# Replacements in a minibinder against a CheW-like domain

The target is a CheW-like domain-containing protein from Silvanigrellales.

Target sequence: MNIEDESKDLYLVFRLNQEIYGTEILQVREVIECQIPKPVPNTINSYLGVINVRGEIVGAIDLRVRFGYAAKENSPKNAAMILFNTSNGSLAVLTDQLEGVYHLNFLEKSQKPNIQSNIPNDYIKGMCEFKNNIITIIDIKSILNAQEITNIQEISNLAKDNL

Starting binder sequence: SEEGYKRRQSIRVEIRLLYVNNAIRQGDFQKAKDIADELWDHYVEFFSPEAEAKLIEFTRVIAAN

A model of the two together, with the target as the first chain:
Amino acid sequence: MNIEDESKDLYLVFRLNQEIYGTEILQVREVIECQIPKPVPNTINSYLGVINVRGEIVGAIDLRVRFGYAAKENSPKNAAMILFNTSNGSLAVLTDQLEGVYHLNFLEKSQKPNIQSNIPNDYIKGMCEFKNNIITIIDIKSILNAQEITNIQEISNLAKDNL
Amino acid sequence: SEEGYKRRQSIRVEIRLLYVNNAIRQGDFQKAKDIADELWDHYVEFFSPEAEAKLIEFTRVIAAN
Repeated sequence: MNIEDESKDLYLVFRLNQEIYGTEILQVREVIECQIPKPVPNTINSYLGVINVRGEIVGAIDLRVRFGYAAKENSPKNAAMILFNTSNGSLAVLTDQLEGVYHLNFLEKSQKPNIQSNIPNDYIKGMCEFKNNIITIIDIKSILNAQEITNIQEISNLAKDNL
Repeated sequence: SEEGYKRRQSIRVEIRLLYVNNAIRQGDFQKAKDIADELWDHYVEFFSPEAEAKLIEFTRVIAAN
């Protein structure tokens, strides 16, 4: 809609299992089709390996595993990846399906899930309702902690040397 | 799948429209033109009416500069 600034409250909406998530579109570098990552030994559990995006070697994370869901043996037919920038380059996250870009009137509804008392994570910014669905808003750049970023940097350097 | 592909292309349109606008705001009209040309050349079948209207307006701004 041309009435509002296109950057205002725009979210990329996607699915993981039966749940719907959103992240600010401004945090998204690109969306790409699901690629089969090249496995890298001794990786963290949610780290799938590396993919090649127009000559750039990018680490790939399985958000299903990251969020504590059981990973499915095969990627869903509509699986796609979201590229986002980090301080040390880009990362790709695997999703089950992209839904689209929407204006969400999310007011930092600090309805962080009350059940996260046993799970120390800060990447959930809140929730909103949209088209009779509950959408969990996340800060996609906060999904990895400093240790995980460091480990991915080491893996990326190793992949360069071996490729 | 074909449905997944169409959704990705529609999302790519939206991301690129943001980049065109950002390039215009920064005064980088050559970058804006390059991205807008890519949209016209390869993405027309995936435009919503709203996306097409935005791109037409951006194209006018680019041409004026």

All structures and binding effects described here are computed predictions, and none is a measurement.

## R7N and R12Y

Binding with R7N and R12Y is predicted to worsen sharply against the parent, here the starting design. In the parent's first helix, R7 forms a salt bridge with target E99, and R12 hydrogen-bonds to the backbone of target V31. The mutant has no reliable placement. Removing positive charge beside an acidic surface may be responsible, but neither replacement can be singled out.

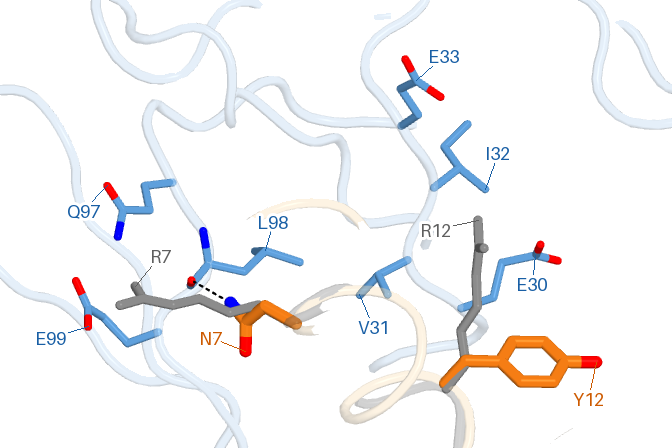
R7N and R12Y near target E30, V31 and E99, with old side chains gray, new ones orange and target residues blue. Dashes in these pictures mark polar contacts in a single prediction; the discussion ignores those that don't recur across predictions.

## R12W

The R12W mutant is predicted to bind the target far worse than the parent. This replacement alone leaves the pose uncertain. Binder R12 reaches the backbone of target V31, between acidic E30 and E33, a site that probably suits a flexible, positive hydrogen-bond donor better than an aromatic ring.

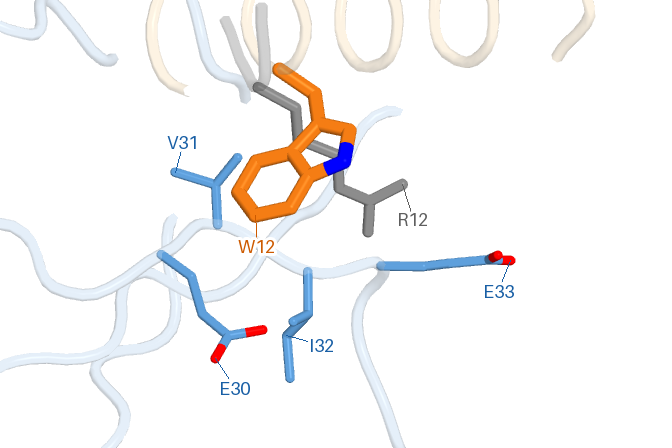
R12W beside target E30, V31, I32 and E33.

## E14L

Where E14L is made, the binder's predicted affinity falls steeply. The parent's E14, in helix 1, rests against target V101. Leucine might seem a natural partner for valine, yet the mutant finds no dependable pose. The contacts do not explain this loss.

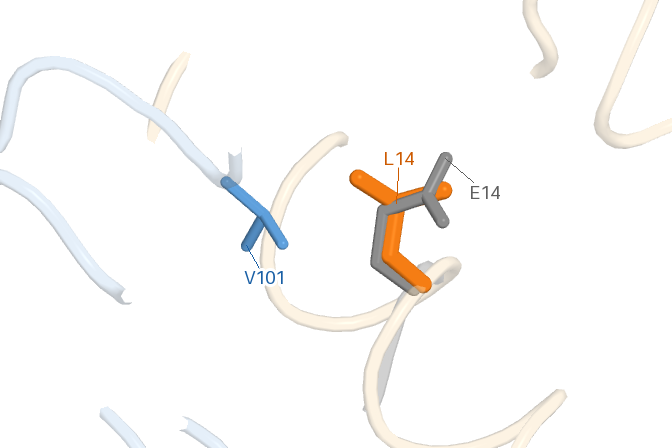
E14L near target V101, with the mutant laid onto the parent's pose.

## S1W and R16T

Compared with the parent, the binder carrying S1W and R16T shows a loss of predicted affinity. The binder's terminal S1 hydrogen-bonds to target K77 and N78, and its R16 pairs with target E30. Neither new residue keeps a steady contact. Binder Y5 and Q9 pick up target E33, while binder Y19 loses its bond to target R29. Either replacement could account for the decline.

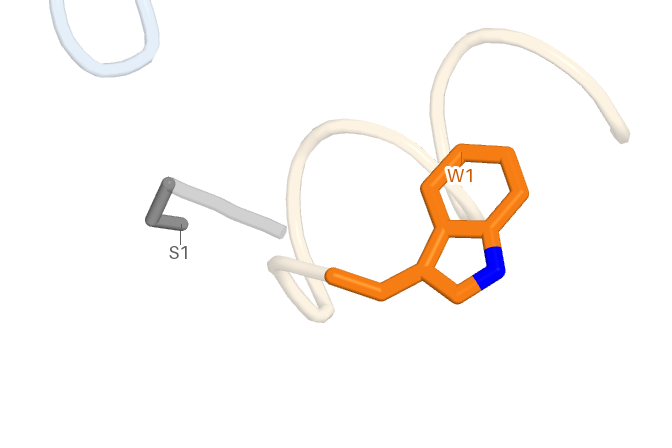
S1W, with the parent laid onto the mutant's pose and no target residue close enough to draw.

## R8K and I11M

Given R8K and I11M, binding is expected to be greatly diminished. In helix 1, the parent's R8 lies along target E33 and forms a salt bridge with it, while I11 nestles among target L12, V31, L98, G100 and V101. The mutant cannot be placed with confidence. Charge and hydrophobicity are conserved, so side-chain shape probably matters at one or both positions.

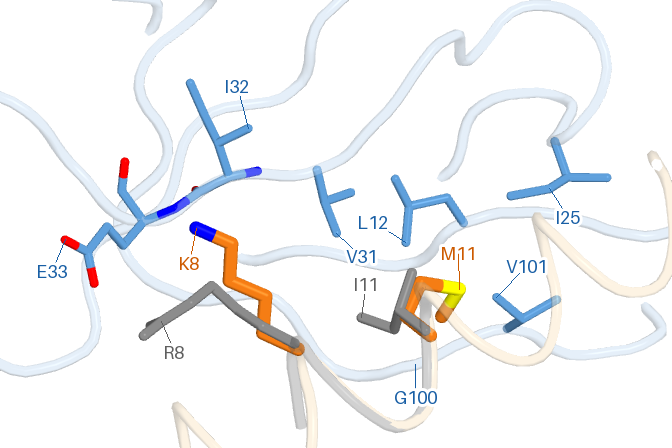
R8K and I11M laid onto the parent's pose, near target L12, V31, E33 and V101.

## S1G

Binding with S1G is predicted to worsen. Binder S1 makes a backbone-to-backbone hydrogen bond with target K77 and also bonds to N78, whereas glycine only grazes them. Losing the hydroxyl and loosening the backbone may unsettle this end of the binder.

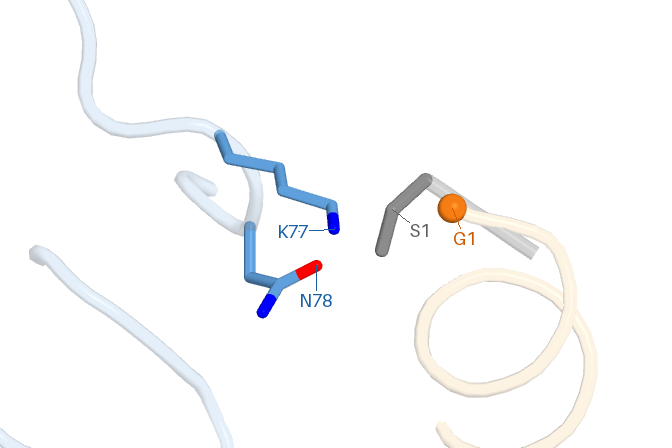
S1G beside target K77 and N78.

## I11F and L18N

The mutant with I11F and L18N is modelled as binding far worse. Binder I11 occupies the hydrophobic patch around target L12 and V31, and binder L18 leans on target I25. No trustworthy pose emerges for the mutant. Phenylalanine may be too bulky, or asparagine too polar, but the two effects are not separated.

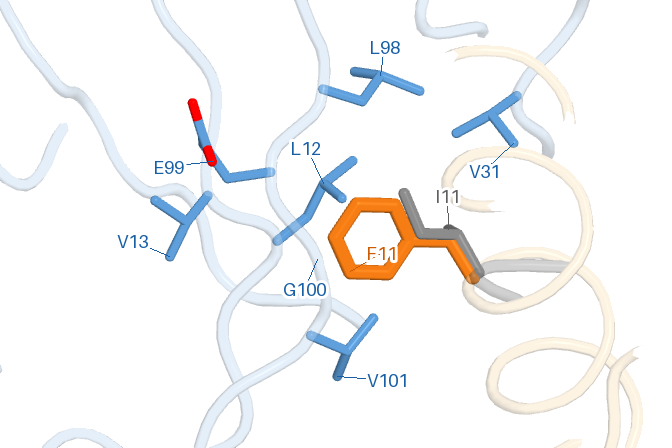
I11F laid onto the parent's pose, among target L12, V31, L98 and V101.

## Y19E and K54I

Where Y19E and K54I are made, computed affinity drops. Binder Y19 hydrogen-bonds to the backbone of target R29, which E19 hardly reaches. In helix 3, I54 settles against target I3, where K54 only brushes target E6. Binder R16 also loses its salt bridge to target E30. The new hydrophobic contact apparently fails to offset these losses, though neither replacement is tested alone.

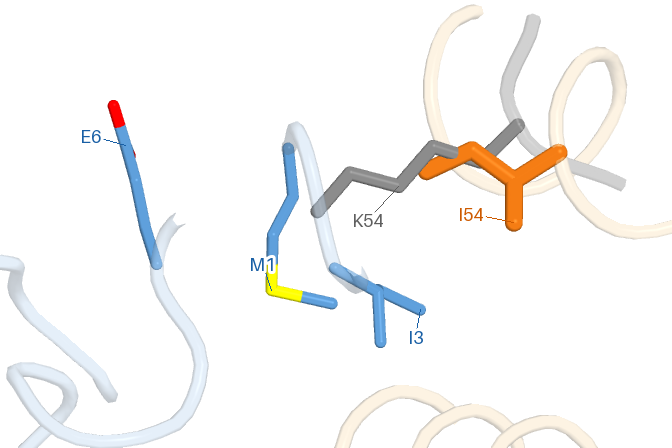
K54I near target M1, I3 and E6.

## N21Y

Relative to the parent, the binder carrying N21Y shows essentially no change in predicted affinity. Binder N21, in helix 1, has no steady partner, while tyrosine lies against target I3, E4 and D5. This terminal loop may be too mobile to reward the added contact. The parent stays.

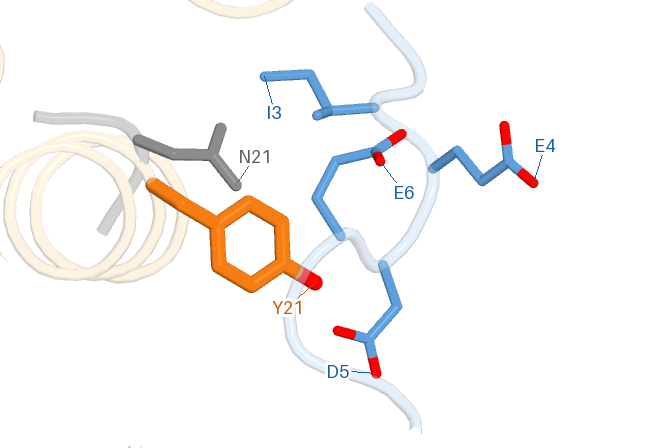
N21Y beside target I3, E4, D5 and E6.

## R7Q and N21R

Given R7Q and N21R, expected binding is about unaltered. Binder Q7 trades the salt bridge with target E99 for a hydrogen bond to its backbone and contact with L98. Binder R21 newly meets target I3 and bonds to S7. The charge at position 7 seems dispensable here, although R21 could be compensating. Neither replacement is kept.

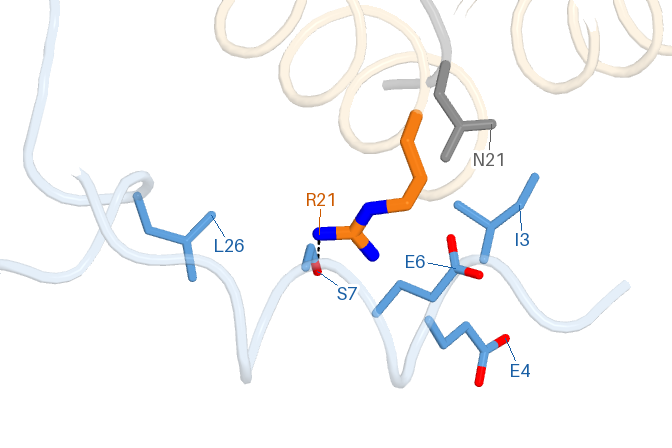
N21R near target I3, E6, S7 and L26.

## R16K

Binding with R16K is predicted to hold. The salt bridge from binder R16 to target E30 disappears, and lysine finds no lasting partner. This suggests that the bridge adds little, as is common for ion pairs exposed to water. The parent keeps R16.

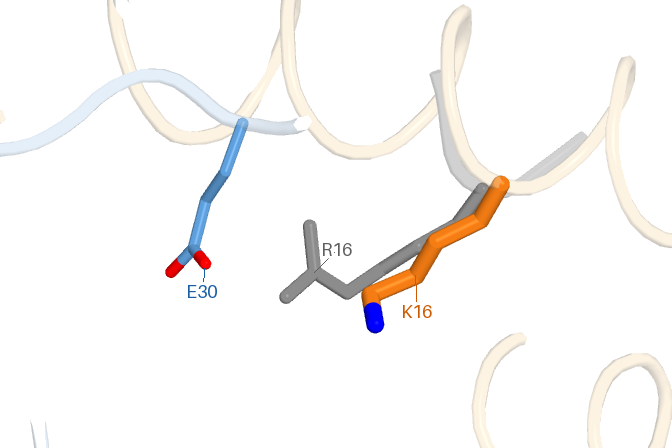
R16K beside target E30.

## E50W and K54R

The mutant with E50W and K54R is predicted to bind about as well as the parent. Both positions lie in helix 3 and scarcely engage the target in the parent. Binder W50 only skims target E6 and H103, and R54 is similarly marginal near target I3, E6 and L10. Such faint contacts fit the neutral result, and neither replacement is kept.

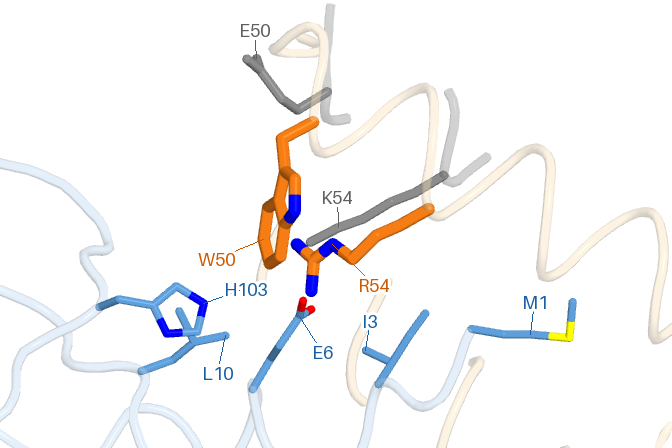
E50W and K54R near target I3, E6, L10 and H103.

## R8A and K54R

Where R8A and K54R are made, predicted affinity declines. Alanine cannot make binder R8's salt bridge with target E33, and binder I11 loses touch with target L12 and V101. Binder R54 gains a salt bridge to target E6 but sits near the binder's own positive R16. Since K54R is tolerated alongside E50W, R8A is the likelier cause, though it is not isolated.

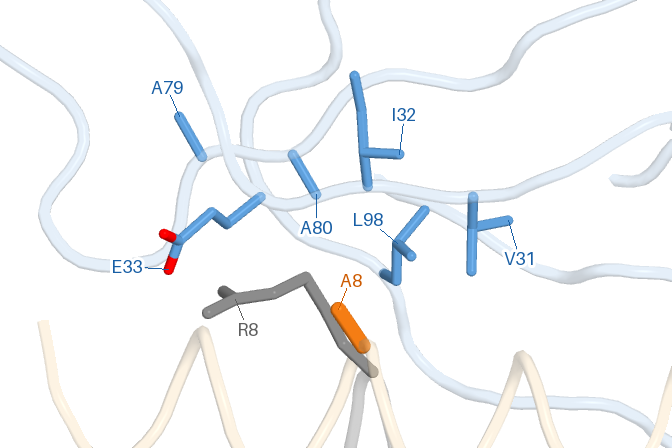
R8A near target V31, I32 and E33.

## N22K and F58Y

Against the parent, still the starting design, the binder carrying N22K and F58Y shows a gain in predicted affinity. Neither original residue has a steady target contact. Binder K22, in helix 1, now lightly touches target L26, and Y58, in helix 3, just reaches target I3 and E6.

The firmer changes lie elsewhere. Binder Y19 moves its hydrogen bond from the backbone of target R29 to that of L26 and rests against that leucine. Binder L18 gains target L10, while I11 loses target V101 and I15 loses target E30. The benefit may come from this reseating of helix 1, and cannot be assigned to either replacement. Both carry forward in the new parent.

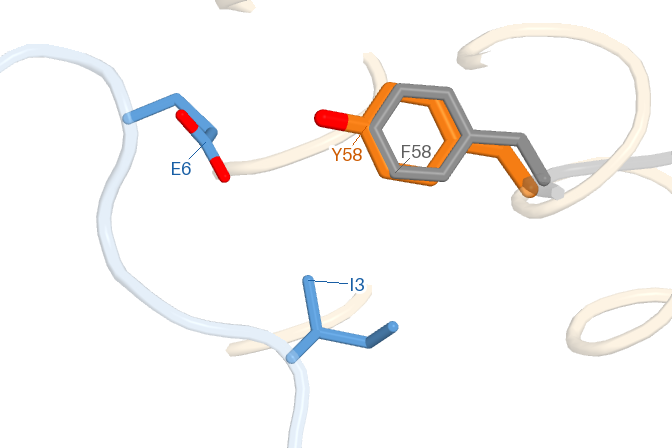
F58Y beside target I3 and E6.

## L18A

Given L18A, binding is expected to improve. The parent's L18 contacts target E6, S7, L10 and I25, of which alanine keeps only I25. However, binder I11 regains target V101, I15 regains target E30, and K22 closes onto target L26. A small nonpolar side chain probably lets the helix sit more snugly. L18A joins the parent.

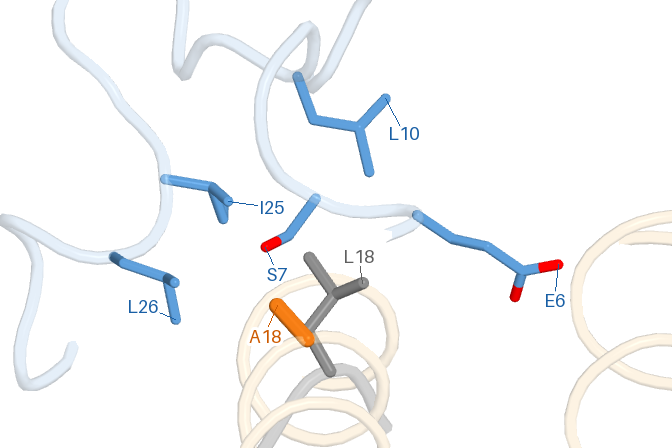
L18A among target E6, S7, L10, I25 and L26.

## V61M

Predicted binding with V61M holds about level. In helix 3, binder V61 scarcely reaches target M1 and I3, whereas the longer methionine lies against both. Extra contact with the target's terminus again seems to bring little, and V61M is not kept.

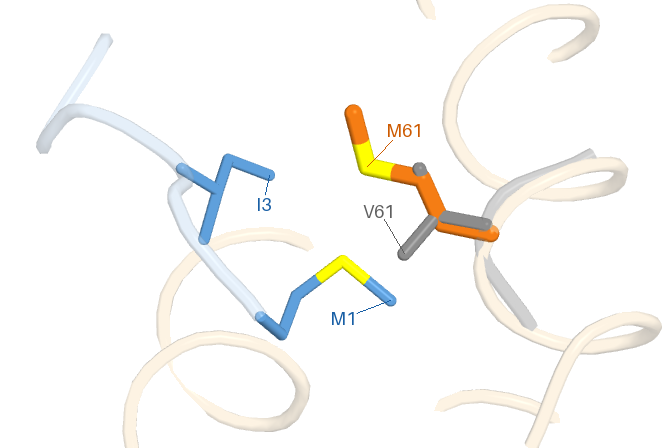
V61M beside target M1 and I3.

## The design with L18A, N22K and F58Y

The best design overall carries L18A, N22K and F58Y, and is predicted to bind far better than the start, with a confidently modelled interface.

Final binder sequence: SEEGYKRRQSIRVEIRLAYVNKAIRQGDFQKAKDIADELWDHYVEFFSPEAEAKLIEYTRVIAAN

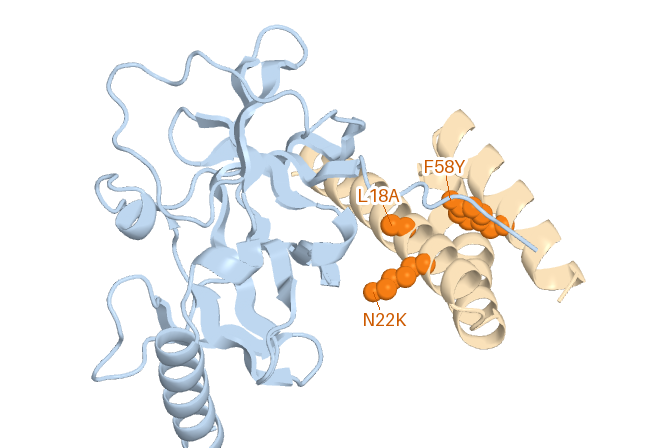
The whole final complex, with the target pale blue, the binder pale orange and side chains that differ from the start as orange spheres.

## What this target wants from a binder

The predictions favor a helix with aliphatic side chains flanked by arginines. Binder I11 fills the patch formed by target L12, V31, L98, G100 and V101, and I15 covers target I25, V28, E30 and V31. Binder R8 pairs with target E33, while R12 engages target E30 and the V31 backbone. Glutamate is preferred to leucine at binder position 14. Serine is preferred to glycine at position 1, although its contacts do not persist in the final interface. Positions 7 and 16 appear to accept some other polar side chains.

Further along the binder, the predictions favor a small A18 against target I25, with Y19 bonding to the backbone of target L26 and V28. They also favor K22 and Y58 as a pair, the former resting on target L26 and the latter touching target I3 and hydrogen-bonding to E6.

They argue against aromatic residues at binder position 12 and, on the evidence of paired replacements only, against disturbing R8, I11 or Y19. Simply adding bulk against the target's N-terminal loop brings no predicted gain.